A nanobody against a Bacillus RNase A-like protein

The target is an RNase A-like domain-containing protein from Bacillus, with this sequence: VPGGGLGAHEARGGHLLERHVGKTDEELLQRLESDTRITGASTFTDRATAENIANNVLNNPRNQELIQNWLNNSRNNRPLALPYSGNEIIGRGIQRGSTTIEEMTNAKIILKKDANGKFILTGYPN

The starting nanobody, numbered sequentially along the chain, is: QVQLVETGGGLVQPGGSLRLSCTASGFTIEGKGLTWYRQAPGKQRELVAVIFTAGNQPNYTDSVRGRFTISRDNTKNMVYLQMNSLKPEDTAVYYCNVIGLGSWGQGTQVTVSS

Modelled complex:
């Protein structure tokens, strides 16, 4: 993963590893219980899967163009959401209002920028 | 000491009904999310029903929706599961739990057989 791996991004203030990697069914339920504003809770299967998806998203040439345009726009400081679409199971999650843990093949990687450049703020299967 | 005790299981014919009870001790269930799980022989434990802390809109797995009803009585510190139109596929040990609790009761056996 560009930027020194997910651990380096987490050290800058990201939450992908903390919130969305290797979570149990009970941890997903606990997240829905403790944060009434979220509509779902999801987790990548493991660290290796999360690293692979983040690497795929950040090295995608179309995404690199979107990232460069976003970085060059000094008036836009909102987080940048980059989708991933795939055919293999990369994680699972539960929506508020459901008891079904669903397998997931898609994801989002959310970037934030600051004075030191960009980093992965979060990411999750969906 | 935190304890959950499930009761009300038994043998019932297909189409029958059972009401499961769960008594909590050592803590209060008020203000907590509540669940029922079941585990059939040779299978992993599965979530069947949940009421989150808001408490007003329970959620059910598809295979029991419309047949099972989770409820609570905060005054008695109890959780219930009303099970109607029982099927052989509902045969399992049933466990209540509290979201975030980290411990389990012994469960209560439900057997649906002709």
């Amino acid at each position: 993963v560009p930027g020194g791996g997910l651990g380096a991004h987490e050290a800058r203030g990201g939450h992908l590893l903390e919130r969305h990697v290797g979570k149990t069914d009970e941890e997903l339920l606990q997240r829905l219980e403790s944060d009434t504003r979220i509509t779902g809770a999801s987790t990548f299967t493991d660290r290796a899967t999360a690293e692979n998806i983040a690497n795929n998203v950040l090295n995608n040439p179309r995404n690199q163009e979107l990232i460069q345009n976003w970085l060059n726009n000094s008036r836009n400081n909102r987080p940048l959401a980059l989708p991933y679409s795939g055919n293999e199971i990369i994680g699972r999650g539960i929506q508020r209002g459901s008891t079904t843990i669903e397998e997931m093949t898609n994801a989002k990687i959310i970037l934030k920028k600051d004075a030191n450049g960009k980093f992965i703020l979060t990411g999750y299967p969906n | 000491q935190v304890q959950l005790v499930e009761t009300g299981g038994g043998l019932v014919q297909p189409g029958g009904s059972l009401r499961l009870s769960c008594t909590a001790s050592g803590f209060t269930i008020e203000g907590k999310g509540l669940t029922w799980y079941r585990q059939a022989p040779g299978k992993q434990r599965e979530l069947v029903a949940v009421i989150f802390t808001a408490g007003n809109q329970p959620n059910y797995t598809d295979s029991v929706r419309g047949r099972f009803t989770i409820s609570r009585d905060n005054t008695k510190n109890m959780v219930y599961l009303q099970m109607n139109s029982l099927k052989p596929e509902d045969t399992a040990v049933y466990y209540c739990n509290v979201i975030g609790l980290g411990s389990w009761g012994q469960g209560t056996q439900v057997t649906v057989s002709s």

All structures and changes in binding described here are computed predictions, and none is a measurement.

Trial 1 applies V50M+N59Y+G100L to the starting design, the first parent, and gives a large predicted loss. In the parent, CDR2 residue Val50 grazes the target's Thr99, Asn59 of the same loop rests against the target's Gly97, and Gly100 in CDR3 makes a backbone hydrogen bond to the target's Gln30. The variant has no reliable bound pose. Every replacement is larger, so crowding is plausible, but no single mutation can be blamed.

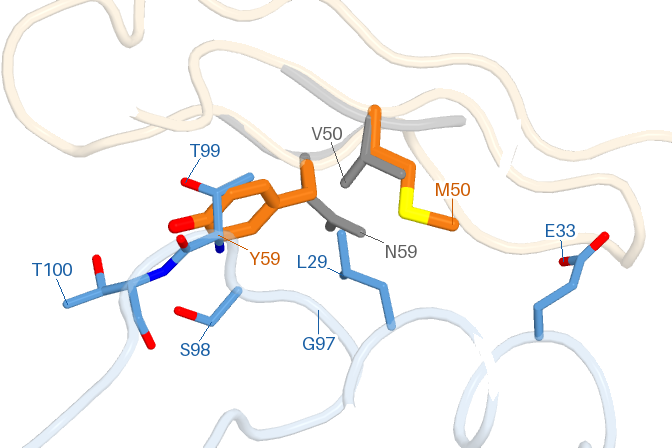
N59Y and V50M are laid onto the parent's pose near target residues Gly97, Ser98 and Thr99, with old side chains gray, new ones orange and the target's residues blue. Here and below, any dashes link polar atoms that lie close in one sampled model; the text counts only contacts that most of the models share.

Trial 2 tests G31K+F52I+T53I, and the result is a predicted loss. The parent's Phe52 lies against Leu29, Leu32 and Glu33 of a target helix. Its CDR2 neighbor Thr53 hydrogen-bonds to that glutamate through both backbone and side chain, while Gly31 in CDR1 only brushes it. Isoleucine offers neither a flat ring nor a hydroxyl, which may be why the variant cannot be placed with confidence.

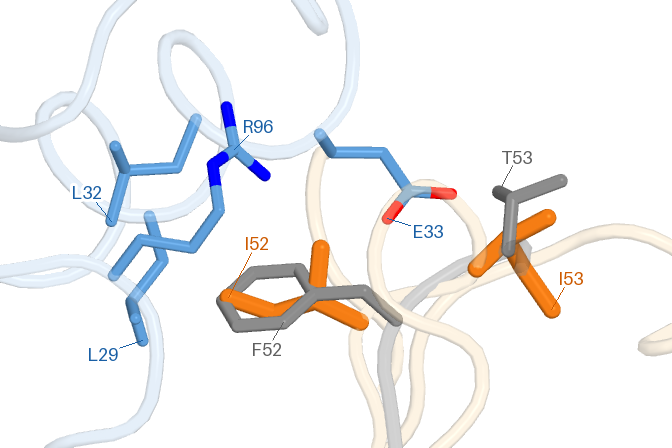
F52I and T53I are shown with the target's Leu29, Leu32, Glu33 and Arg96.

With G33L+I99E, trial 3 suffers a large predicted loss. The binder's Gly33, in CDR1, normally makes a backbone hydrogen bond to the target's Glu33, and Ile99 in CDR3 nestles against the target's Leu29, Gln30 and Glu33. No dependable pose remains. Leucine may obstruct the backbone's close approach, and the new glutamate would bring a negative charge to a partly nonpolar site beside another acid.

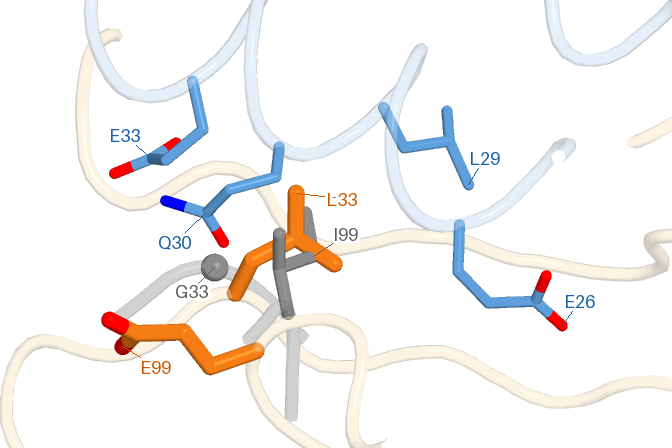
I99E and G33L appear with the target's Glu26, Leu29, Gln30 and Glu33.

Trial 4 combines F52V+I99W+G100L, for a large predicted loss. The binder's Phe52 and Ile99 both cover the target's Leu29 and Glu33 in the parent, and Gly100 bonds to the target's Gln30. The replacements are all hydrophobic, yet the pose becomes uncertain. Shrinking one side chain while enlarging the others probably spoils the fit to the helix, which nonpolar character alone cannot supply.

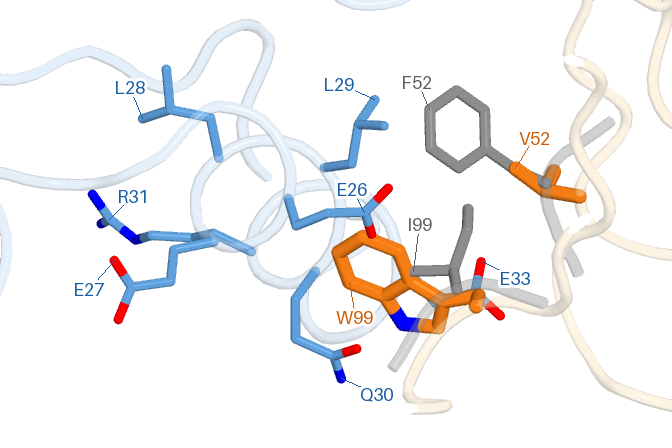
I99W and F52V are laid onto the parent's pose beside the target's Leu29, Gln30 and Glu33.

Trial 5 makes the single mutation G33S, and a large predicted loss follows. Serine is small and could in principle keep the backbone hydrogen bond to the target's Glu33, but the variant finds no convincing pose. Here the effect belongs to one position. The likely inference is that the binder has no room for a side chain there, or needs a backbone conformation that only glycine adopts easily.

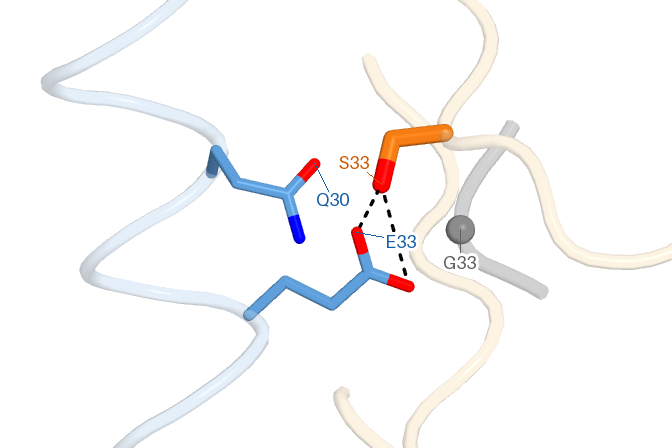
G33S is shown with the target's Gln30 and Glu33.

In trial 6, N59T+G100K brings a large predicted gain. Where the binder's Asn59 met only Gly97 of a target loop, Thr59 lies against Ser98 as well. In CDR3, the backbone hydrogen bond from Gly100 to the target's Gln30 gives way to one between Lys100 and the target's Glu26, and the lysine also leans on Gln30. Broader coverage at both sites may explain the gain, though the shares cannot be separated. This variant becomes the parent.

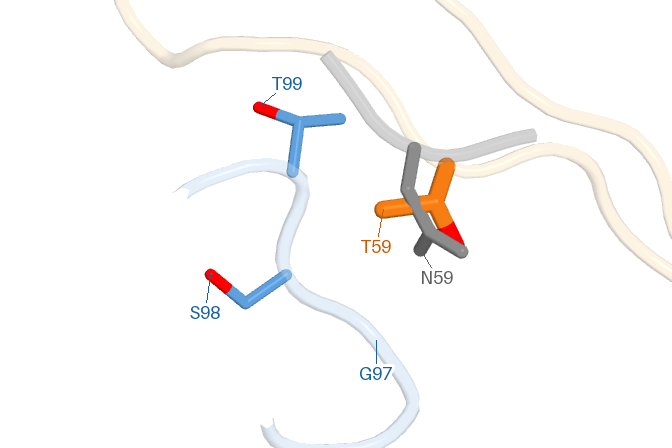
N59T is shown beside the target's Gly97, Ser98 and Thr99.

Trial 7 introduces G33Y+L101W and incurs a large predicted loss. The parent's Gly33 bonds to the target's Glu33, whereas Leu101 in CDR3 is only in glancing contact with the target's Glu26. With the bulky rings in place, no pose is trustworthy. Since even serine is poorly tolerated at binder position 33, tyrosine could account for the result, leaving the tryptophan's effect unknown.

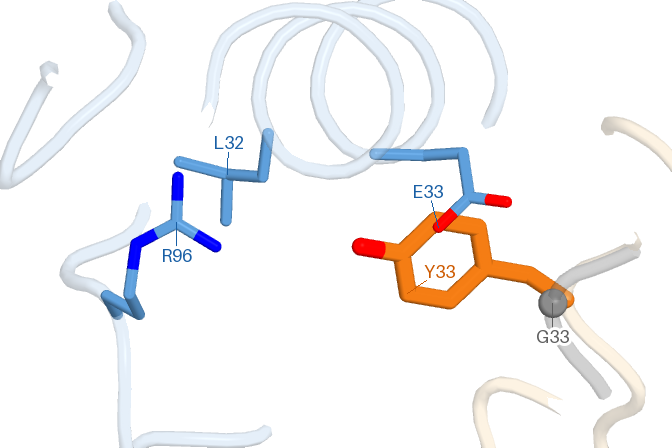
G33Y is laid onto the parent's pose near the target's Leu32, Glu33 and Arg96.

K100P alone, in trial 8, yields a predicted gain. The binder's Pro100 keeps the lysine's contact with the target's Gln30 but gives up the backbone hydrogen bond to Glu26, and the neighboring binder residue Leu101 now settles against that glutamate. Neither the positive charge nor that hydrogen bond is therefore essential. Proline restricts the backbone and may hold CDR3 in a shape that suits the helix. The mutation is carried forward.

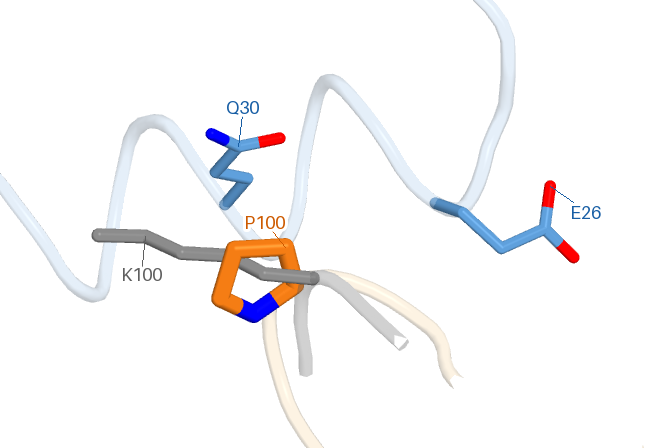
K100P is shown with the target's Glu26 and Gln30.

Trial 9 tries G55D, and predicted binding is essentially unchanged. Gly55 in CDR2 has no lasting contact with the target, and Asp55 just reaches the target's Arg96. The opposite charges might look attractive, but so marginal an encounter, probably exposed to water, seems to add little. The parent keeps its glycine.

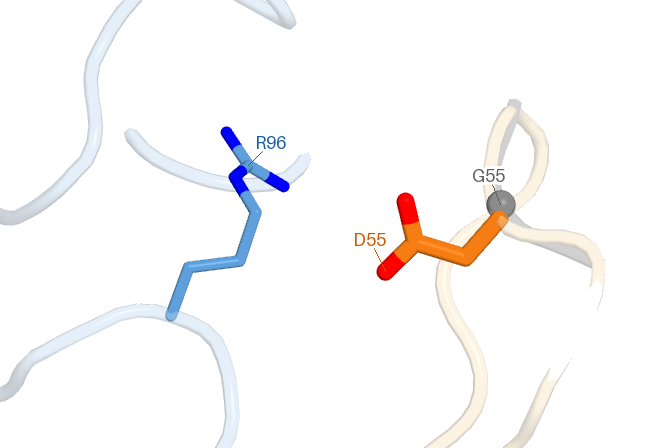
G55D is shown with the target's Arg96.

A large predicted loss comes from F52K+T53N in trial 10. The mutations remove the binder ring that covers the target's Leu29, Leu32 and Glu33, along with the threonine that hydrogen-bonds to Glu33. Lysine could in principle pair with the glutamate, and asparagine can donate hydrogen bonds, yet no credible pose emerges. Matching polarity apparently does not replace the shape of the original pair.

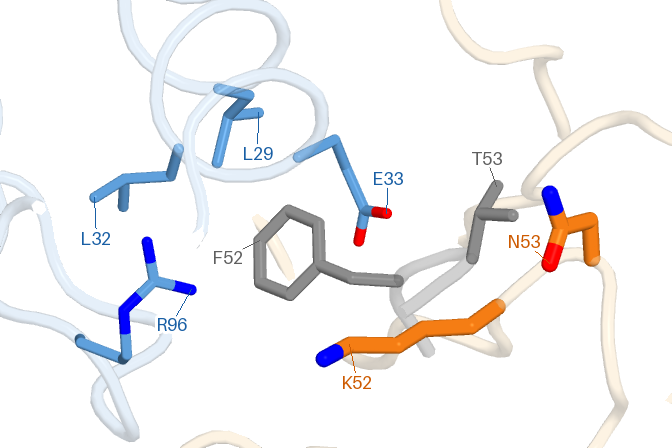
F52K and T53N appear with the target's Leu29, Leu32, Glu33 and Arg96.

Trial 11 joins F52Y+L101F+G102S and produces a predicted gain. The binder's Tyr52 retains the target's Leu32 and Glu33 but lets go of Leu29, as does the binder's framework residue Leu47. Phe101 takes up Leu29 while keeping the contact that Leu101 had with the target's Glu26. CDR3 residue 102 makes no steady contact as either glycine or serine. The wider reach of the new CDR3 ring is a plausible cause, although no mutation is isolated. All three pass into the new parent.

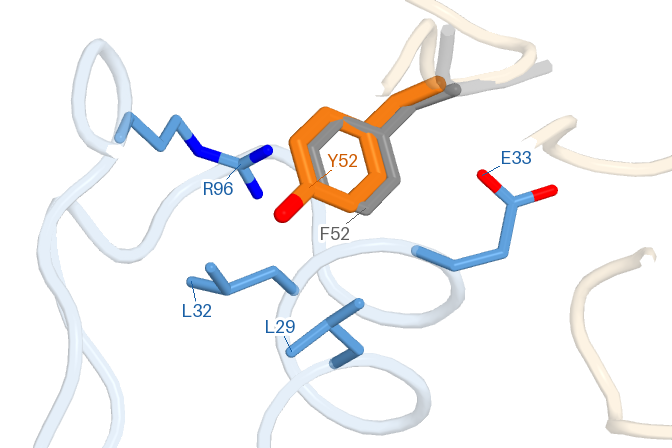
F52Y is shown with the target's Leu29, Leu32, Glu33 and Arg96.

For K32F+G33R+P100D, trial 12 returns a large predicted loss. In the parent, Lys32 of CDR1 skims the target's Glu33, Gly33 bonds to it, and Pro100 sits against the target's Gln30. The variant's placement is unresolved. Arginine complements the glutamate in charge but occupies the position where serine already costs heavily. Aspartate may add to the damage by freeing the loop and bringing an acid near the target's Glu26.

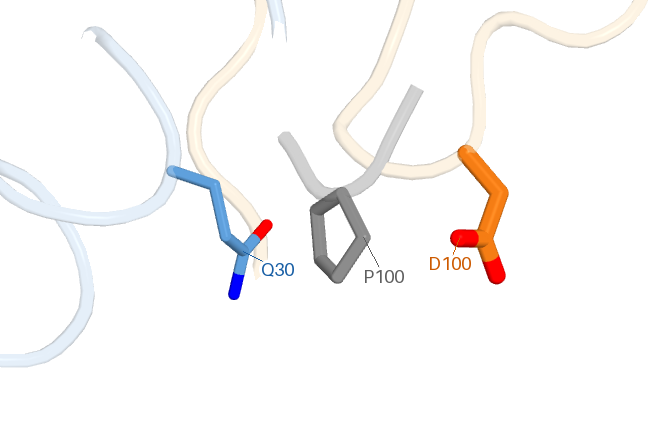
P100D is laid onto the parent's pose beside the target's Gln30.

Trial 13, T53H+A54H+I99N, ends in a large predicted loss. The parent's Thr53 hydrogen-bonds to the target's Glu33, Ala54 in CDR2 touches the target's loop residue Thr36, and Ile99 covers the target's Leu29, Gln30 and Glu33. The variant has no well-defined pose. Adjacent histidines may be too bulky for sites held by small residues, and asparagine is a poor partner for a leucine, but these explanations cannot be told apart.

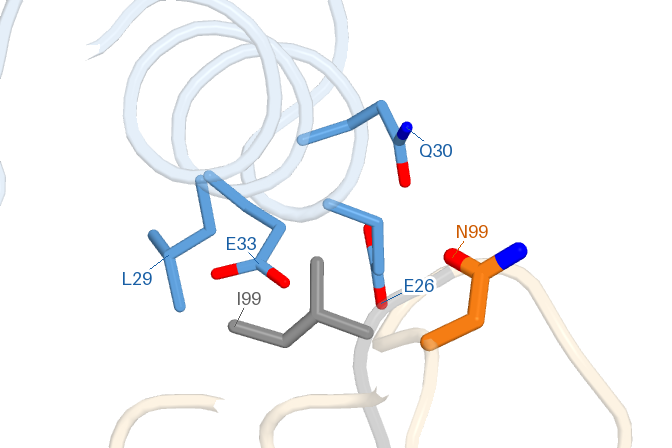
I99N is laid onto the parent's pose among the target's Glu26, Leu29, Gln30 and Glu33.

Trial 14 makes F101Y, with no appreciable predicted change. The binder's Tyr101 lies against the target's Glu26 and Leu29 just as Phe101 does, and its hydroxyl gains no hydrogen bond to the target. The ring itself seems to be what this site uses. Phenylalanine stays in the parent.

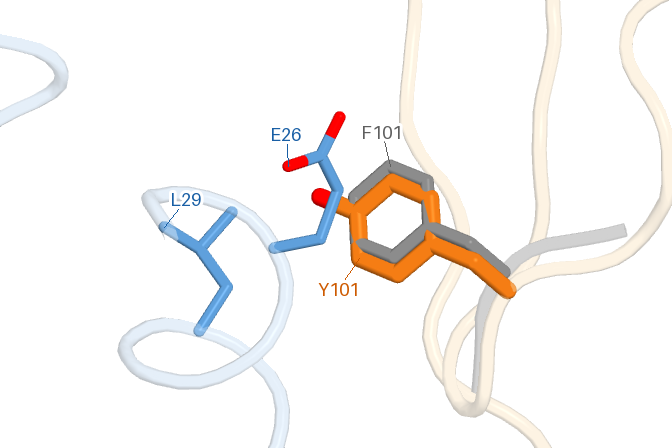
F101Y is shown with the target's Glu26 and Leu29.

T59Q+P100Q+F101A, in trial 15, leads to a large predicted loss. The binder's Gln59 keeps the target's Gly97 but loses Ser98. Gln100 trades proline's packing against the target's Gln30 for a hydrogen bond to Glu33, and Ala101 no longer holds the target's Glu26 or Leu29. In the binder's framework, Leu47 regains the target's Leu29 and Thr61 makes a backbone hydrogen bond to the target's Thr99. These additions apparently cannot repay the lost packing and loop rigidity.

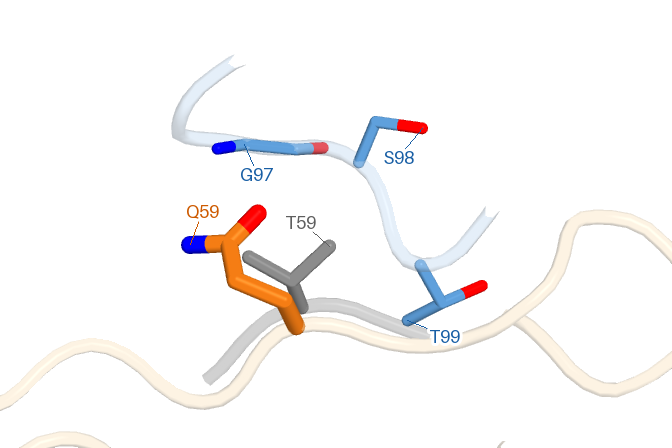
T59Q is shown beside the target's Gly97, Ser98 and Thr99.

Trial 16 applies Y52E+T59N+P100Y, and the predicted loss is large. The parent's Tyr52 rests on the target's Leu32 and Glu33, Thr59 on Gly97 and Ser98, and Pro100 on Gln30. None of these contacts can be followed in the variant, whose pose is uncertain. Glutamate in place of a ring may be repelled by the target's Glu33, while the other mutations remove residues that arrived with earlier predicted gains.

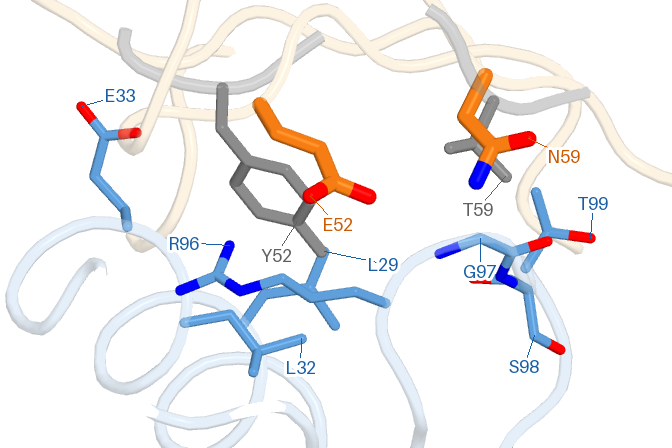
Y52E and T59N are laid onto the parent's pose near the target's Leu32, Glu33, Gly97 and Ser98.

The best design overall is the variant from trial 11, which differs from the start by F52Y+N59T+G100P+L101F+G102S. It has a confidently modelled interface and a large predicted gain over the starting nanobody. Its sequence is: QVQLVETGGGLVQPGGSLRLSCTASGFTIEGKGLTWYRQAPGKQRELVAVIYTAGNQPTYTDSVRGRFTISRDNTKNMVYLQMNSLKPEDTAVYYCNVIPFSSWGQGTQVTVSS

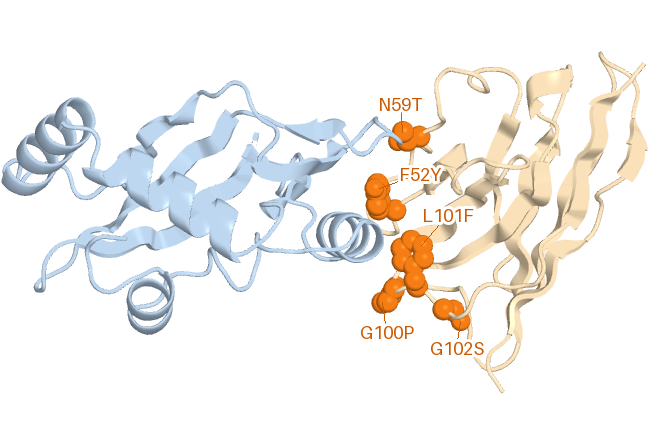
The whole final complex is shown with the target pale blue, the binder pale orange and the side chains that differ from the start as orange spheres.

The predictions favor a binder that fits closely along the target helix from Glu26 to Glu33 and also reaches the loop at Gly97 to Thr99. Around the target's Glu33, they favor glycine at binder position 33, an aromatic ring at 52 and the hydrogen-bonding threonine at 53, with a small alanine at 54 meeting the target's Thr36. The evidence for glycine is direct, whereas the others are changed only in combinations. Against the target loop, the preferred design sets a compact threonine at 59, with framework Leu47 alongside.

In CDR3, the predictions favor a branched hydrophobic residue at 99, proline at 100 against the target's Gln30, and phenylalanine or tyrosine at 101 over the target's Glu26 and Leu29. Of these, proline is the one shown to give a predicted gain on its own. The changes to avoid are any side chain at binder position 33 and, more tentatively, removing the rings at 52 and 101, replacing Ile99 with a polar or much larger residue, or placing acids against the helix's glutamates. Throughout, modelled binding appears to depend more on close fit than on added charges or hydrogen bonds.